# Minibinder substitutions against a YHS domain-containing protein

The target, a YHS domain-containing protein from Pseudomonadota: MPKARLLITTVMLLLFTLGNTWAAERINTLEKQGLFSYQPNGIAIRGYDTVAYFTQGKPLEGKKQFVTEWQGATWRFASQEHLDLFKSEPEKYAPQYGGYCAYGVAQSNLVKIEPDQWTIYDDKLYLNYNAKLNEEWKQDIPGFIKTGDELFESLLKTQ

The starting minibinder: SLEEEEEEIAREVRRIMEKIDKGGGTLKEALSPDDQKKFKEWLPDDDEAEIDERIRKFKSMSKKEKQEATQELIDILQARKRYAAQ

Backbone model:
Amino acid sequence: MPKARLLITTVMLLLFTLGNTWAAERINTLEKQGLFSYQPNGIAIRGYDTVAYFTQGKPLEGKKQFVTEWQGATWRFASQEHLDLFKSEPEKYAPQYGGYCAYGVAQSNLVKIEPDQWTIYDDKLYLNYNAKLNEEWKQDIPGFIKTGDELFESLLKTQ
Amino acid sequence: SLEEEEEEIAREVRRIMEKIDKGGGTLKEALSPDDQKKFKEWLPDDDEAEIDERIRKFKSMSKKEKQEATQELIDILQARKRYAAQ
């Protein structure tokens, strides 16, 4: 367990590209920048429409014409209807933990996700790093949520 | 010293990435068992299929892109070392 926490934590250190900014963004805008690294690019959740997980039960890419700014990130949606829903109830449709990997938050890390690795539990959207961590997270959803809920806000301050 | 450890990381990454560039298209085809273990430790959250995909992508890159990717991995691992030392 300590090895996994250490190595996941190291991904966060790659956010230091030009000097003095150390705080993690509240919203996950990590996008693949090179073969090994992910960097924030200002676009929430890889540009995916987070309302679509609730209304259509699948990952859908958003479009550049249906956008809004929320919590310091640009959010994209597949339709005007989804954009309007998000603007009316952004906390309802945004993923938990800013859209960082739910497994990762429970391990004290803020890391990327894959848009097709998602779960809605108790009417809340959770995203995960890859299929392996998504399946591990599903083995004890209440436990991971309890831990993630305890850790997320402090992680934003100490990253 | 921390500087000596960071230099060793850079040397090891360059050695392994050069073997990957010249070897086969998967982790097992490109590296010895000892080097496979070391590479897996660098990417602990990836499964073997994800690692093999990174190798395939690396091998398809231009010389300049391969140099940039190698340096990117060096920077990642050196940053981990500095963070762990705090």

All structures and outcomes here are computed predictions about the binding interface, not measurements.

## Isoleucine in place of Met17, serine in place of Asp45

I'd call this pair of substitutions a heavy loser for predicted binding. In the starting design, our first reference, Met17 in helix 1 touches the target's Phe36, while the loop residue Asp45 meets target Tyr129 and hydrogen-bonds through its backbone to Asn130. The variant has no reliable placement on the target, and either change could be responsible.

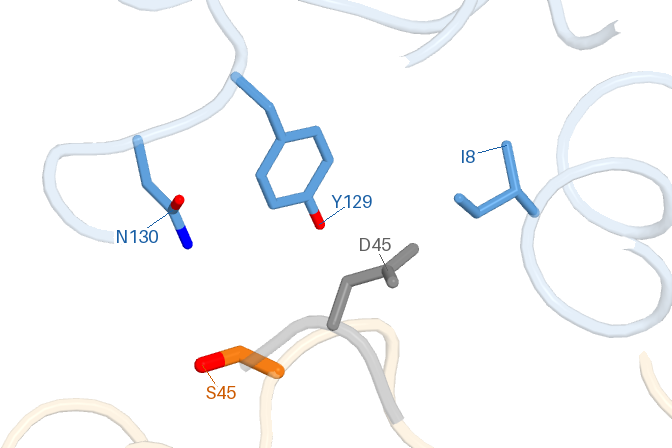
Serine in place of Asp45, overlaid on the reference pose near target Tyr129 and Asn130, with the old side chain gray, the new one orange and the target blue. Each close-up shows one of several predicted models, with close polar atoms joined by dashes; the description keeps to bonds found in a majority of the models.

## Glycine in place of Arg54

The glycine variant is predicted to be a much weaker binder than the reference. Arg54, in helix 3, hydrogen-bonds to the backbone of target Leu35 and lies against Phe36. Glycine has no side chain for either job and tends to loosen helices, which may explain why no convincing pose emerges.

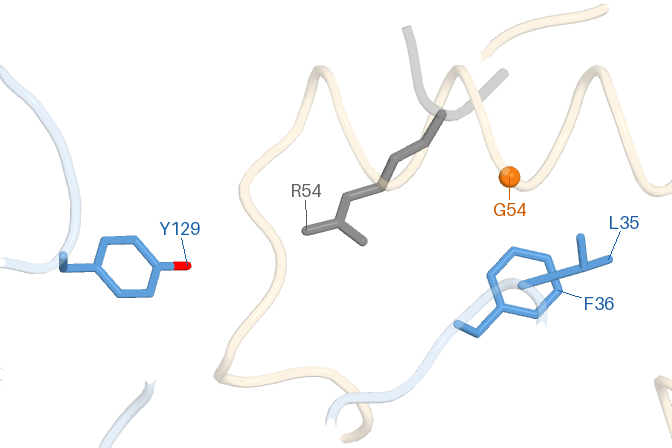
Glycine in place of Arg54, with target Leu35, Phe36 and Tyr129.

## Proline in place of Glu50

With proline here, the binder badly underperforms the reference in the prediction. Glu50, in helix 3, touches and hydrogen-bonds to target Asn130. Proline cannot supply that side-chain bond and may distort the helix, and the variant's docking is uncertain.

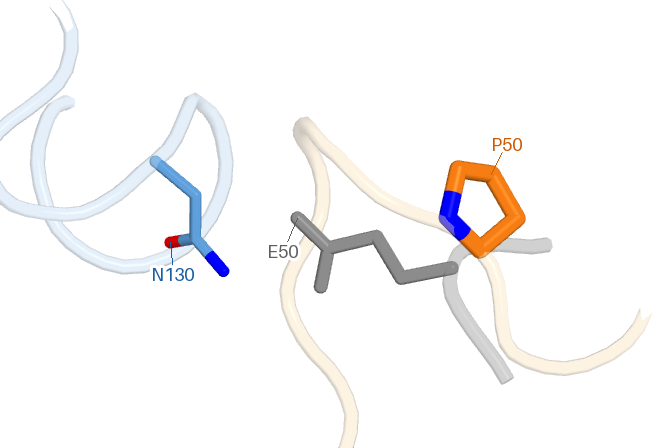
Proline in place of Glu50, overlaid on the reference pose beside target Asn130.

## Alanine in place of Glu72

Against the target, the alanine form is expected to perform far worse than the reference. From helix 4, Glu72 nestles into a target loop, hydrogen-bonding to the backbone of Leu35, Phe36 and Ser37 and to the Ser37 side chain. A carboxylate suits backbone NH groups, whereas a methyl cannot bond to them. This variant finds no dependable pose.

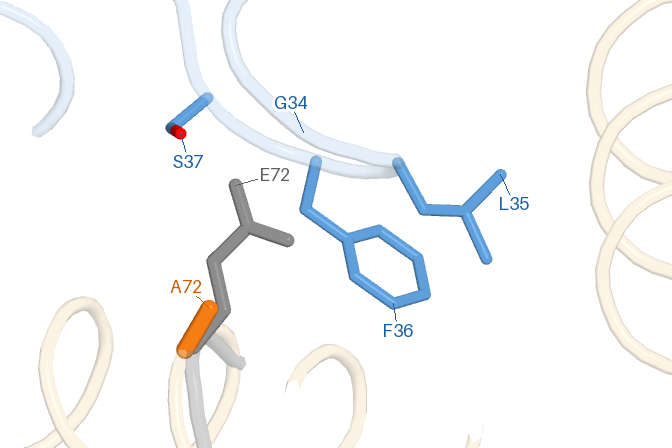
Alanine in place of Glu72, overlaid on the reference pose beside target Gly34 through Ser37.

## Tryptophan in place of Met17

I'd count tryptophan as a loser for modelled binding. Flexible methionine can mold itself against target Phe36, and a large, rigid ring may fit less well. With no trustworthy pose for the variant, that remains a guess.

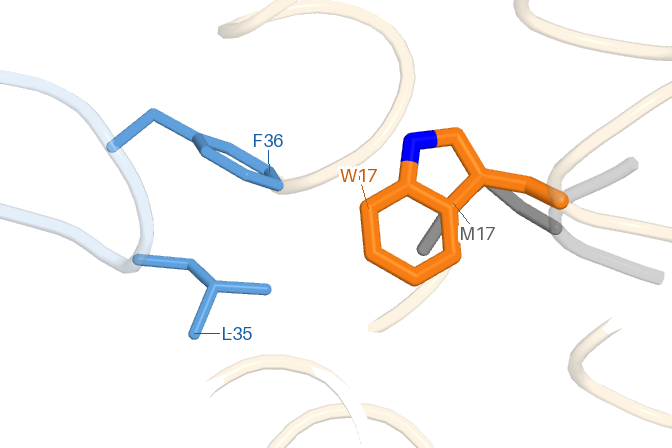
Tryptophan in place of Met17, with target Leu35 and Phe36.

## Leucine in place of Asp46

The leucine variant comes out as a weaker predicted binder than the reference. The binder's loop residue Asp46 hydrogen-bonds to target Tyr129 through its side chain. In a different pose, leucine touches Phe36 and bonds to Tyr129 through the backbone instead. The added hydrophobic contact apparently does not repay the rearrangement.

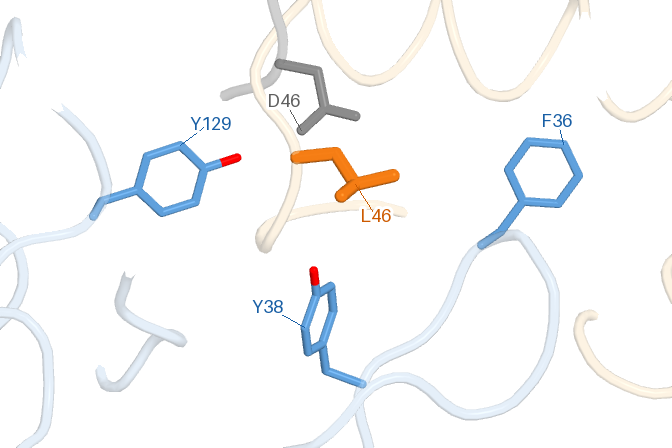
Leucine in place of Asp46, with target Phe36, Tyr38 and Tyr129.

## Tyrosine in place of Trp42, lysine in place of Arg54

With both substitutions, the binder far outperforms the reference in the prediction, and the pair is carried forward. Position 42, in helix 2, has no steady target contact before or after. The pose shifts, and Lys54 gives up arginine's hydrogen bond to lie against target Leu35 as well as Phe36. Lysine's hydrocarbon stem plausibly suits these greasy residues, but the credit cannot be split between the changes.

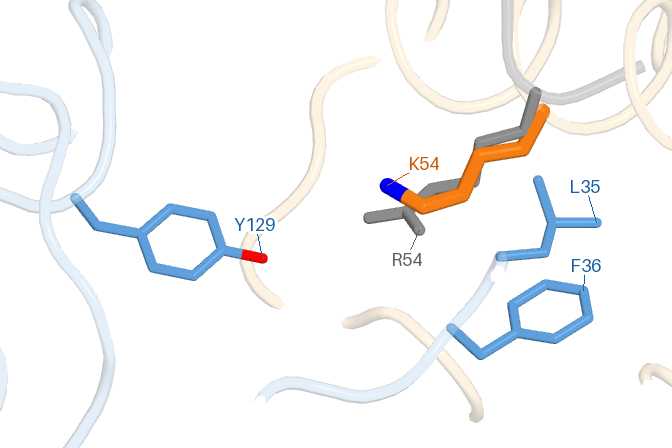
Lysine in place of Arg54, with target Leu35, Phe36 and Tyr129.

## Lysine in place of Glu72, asparagine in place of Leu73

Against the target, this form is computed to perform far worse than the new reference, with no credible pose. Lysine reverses the charge facing the target's Leu35–Ser37 backbone, while asparagine puts a polar group where Leu73, also in helix 4, touches target Phe36. Either could be costly.

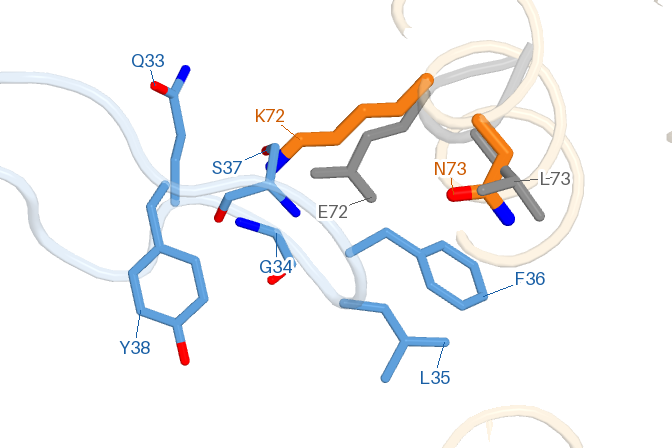
Lysine in place of Glu72 and asparagine in place of Leu73, overlaid on the reference pose beside target Gln33 through Tyr38.

## Proline in place of Glu72

I'd call proline a major loser for predicted binding. It removes the glutamate's hydrogen bonds to the target loop and risks kinking helix 4. The variant cannot be placed reliably, so these effects are hard to separate.

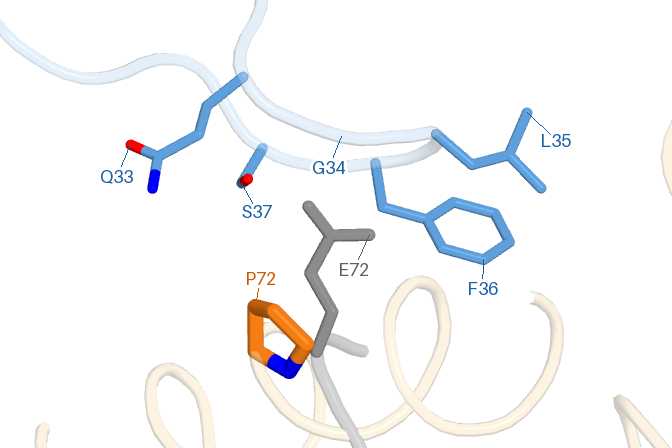
Proline in place of Glu72, overlaid on the reference pose beside target Gln33 through Ser37.

## Aspartate in place of Lys54

The aspartate variant is a far weaker binder than the reference in the model. It still touches target Leu35 but loses Phe36. A short, charged side chain is probably a poor cover for this hydrophobic patch, which the longer lysine and arginine both reach.

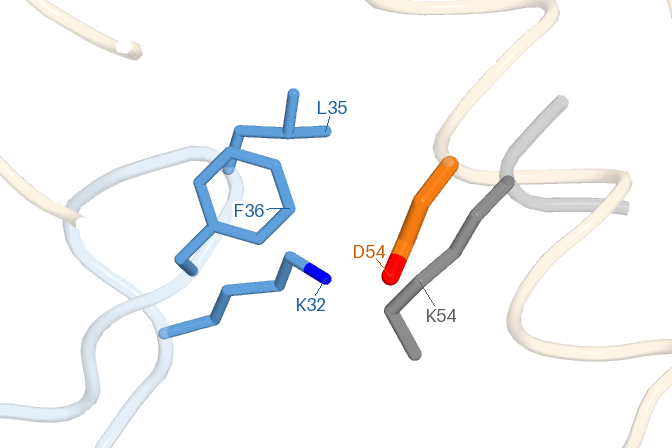
Aspartate in place of Lys54, with target Lys32, Leu35 and Phe36.

## Glutamate in place of Asp45

With glutamate, the binder is predicted to outperform the reference, and it takes over that role. Both residues touch target Tyr129 and Leu133 and make a backbone hydrogen bond to Asn130. The pose shifts, so the extra methylene may allow a better fit, but the contacts alone do not explain the gain.

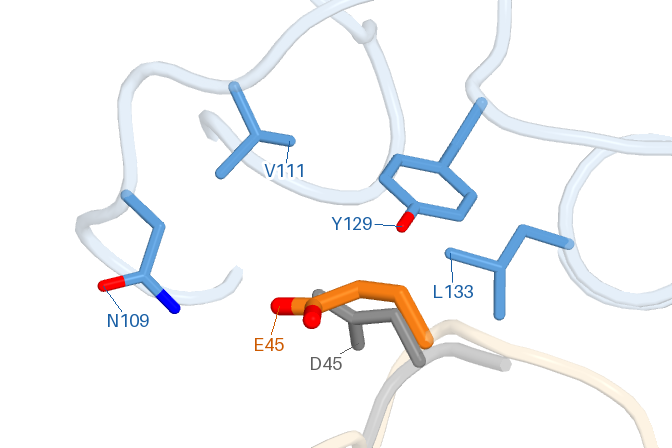
Glutamate in place of Asp45, with target Asn109, Val111, Tyr129 and Leu133.

## Tyrosine in place of Lys54, valine in place of Glu72

Against the target, this form is expected to perform far below the reference. Tyrosine brings a bulky ring to where lysine meets target Leu35 and Phe36, and valine cannot make glutamate's hydrogen bonds to that same loop. No clear pose results, and neither change can be singled out.

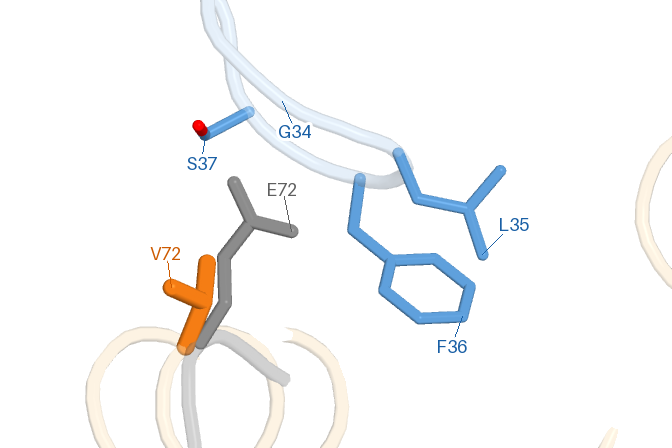
Valine in place of Glu72, overlaid on the reference pose beside target Gly34 through Ser37.

## Arginine in place of Tyr83

I'd call arginine a winner for predicted binding, and it joins the reference. Late in helix 4, Tyr83 only grazes target Thr158 and Gln159, whereas arginine settles against Gln159. A long, flexible, polar side chain may be better suited to this end of the target chain.

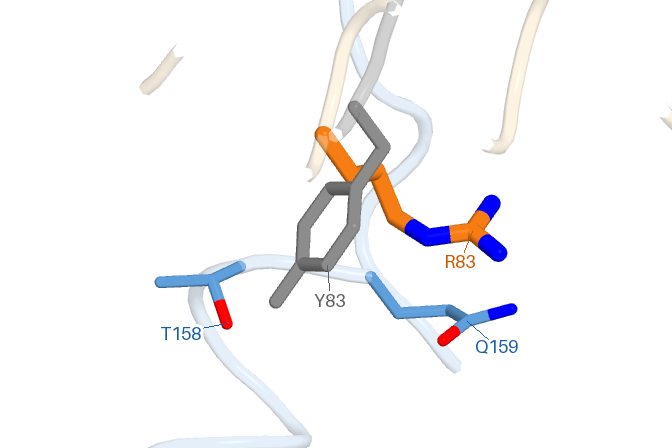
Arginine in place of Tyr83, with target Thr158 and Gln159.

## Glutamine in place of Glu45, alanine in place of Glu72

This variant is a weaker predicted binder than the reference. Gln45 keeps glutamate's contacts, but Ala72 loses the hydrogen bonds and merely brushes target Ser37. The binder's Ala69 also leaves target Leu35, and its Lys57 comes near the like-charged target Lys32.

The lost bonds are the likelier cause, though the changes are not separated here. Unlike the earlier Ala72 variant, this one retains a pose, perhaps helped by the substitutions made since.

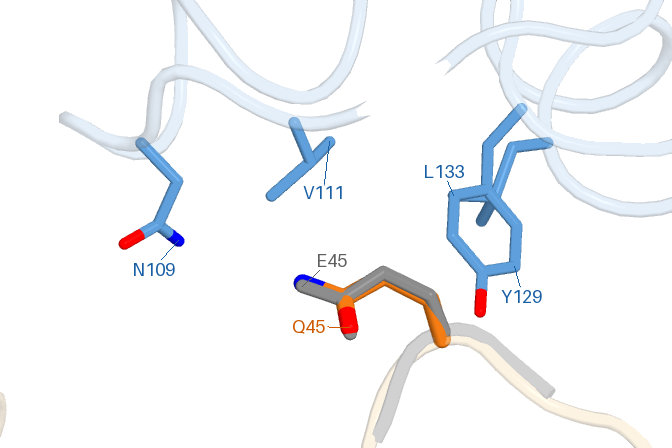
Glutamine in place of Glu45, with target Asn109, Val111, Tyr129 and Leu133.

## Methionine in place of Glu50

With methionine, the binder greatly underperforms the reference in the prediction. Met50 touches target Tyr129 and Asn130 but loses the hydrogen bond to Asn130. The binder's Glu45 gains a hydrogen bond to target Asn109 and contact with Val111, yet these do not compensate. Together with the proline result, this suggests that Asn130 needs a polar partner here.

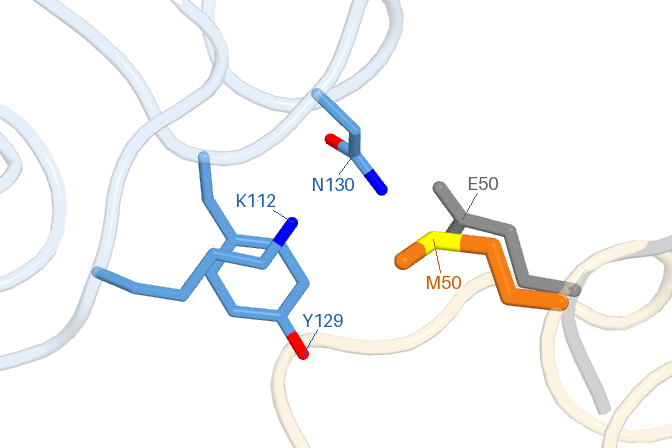
Methionine in place of Glu50, with target Lys112, Tyr129 and Asn130.

## What this target wants from a binder

The best design carries Tyr42, Glu45, Lys54 and Arg83, and its confidently modelled interface is predicted to bind far better than the start: SLEEEEEEIAREVRRIMEKIDKGGGTLKEALSPDDQKKFKEYLPEDDEAEIDEKIRKFKSMSKKEKQEATQELIDILQARKRRAAQ

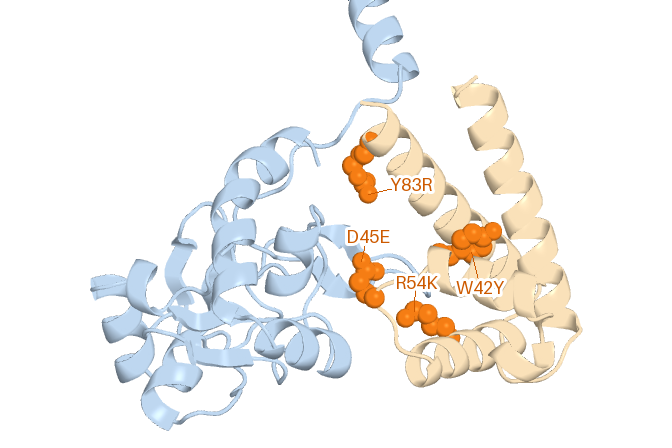
The final complex, with the target pale blue, the binder pale orange and the side chains that differ from the start as orange spheres.

The predictions favor a hydrophobic cradle for the target's Leu35 and Phe36. The binder's Met17, Phe39, Leu43, Phe58, Met61, Ala69, Leu73 and Ile76 supply it, along with the stems of Lys54 and Lys57, though most were never varied alone. Position 54 seems to need a long, flexible side chain, and lysine fares best, in company with Tyr42. Glutamate at 72 hydrogen-bonds into the same target loop, and every variant lacking it does worse.

Around target Tyr129 and Asn130, the predictions favor acidic binder residues: glutamate at 45, aspartate at 46 and glutamate at 50. Arginine at 83 adds contact with target Gln159.

They argue against trading these hydrogen-bonding side chains for hydrophobic ones, even when new contacts appear. They also disfavor proline at helical positions 50 and 72, glycine or aspartate at 54, and tryptophan at 17.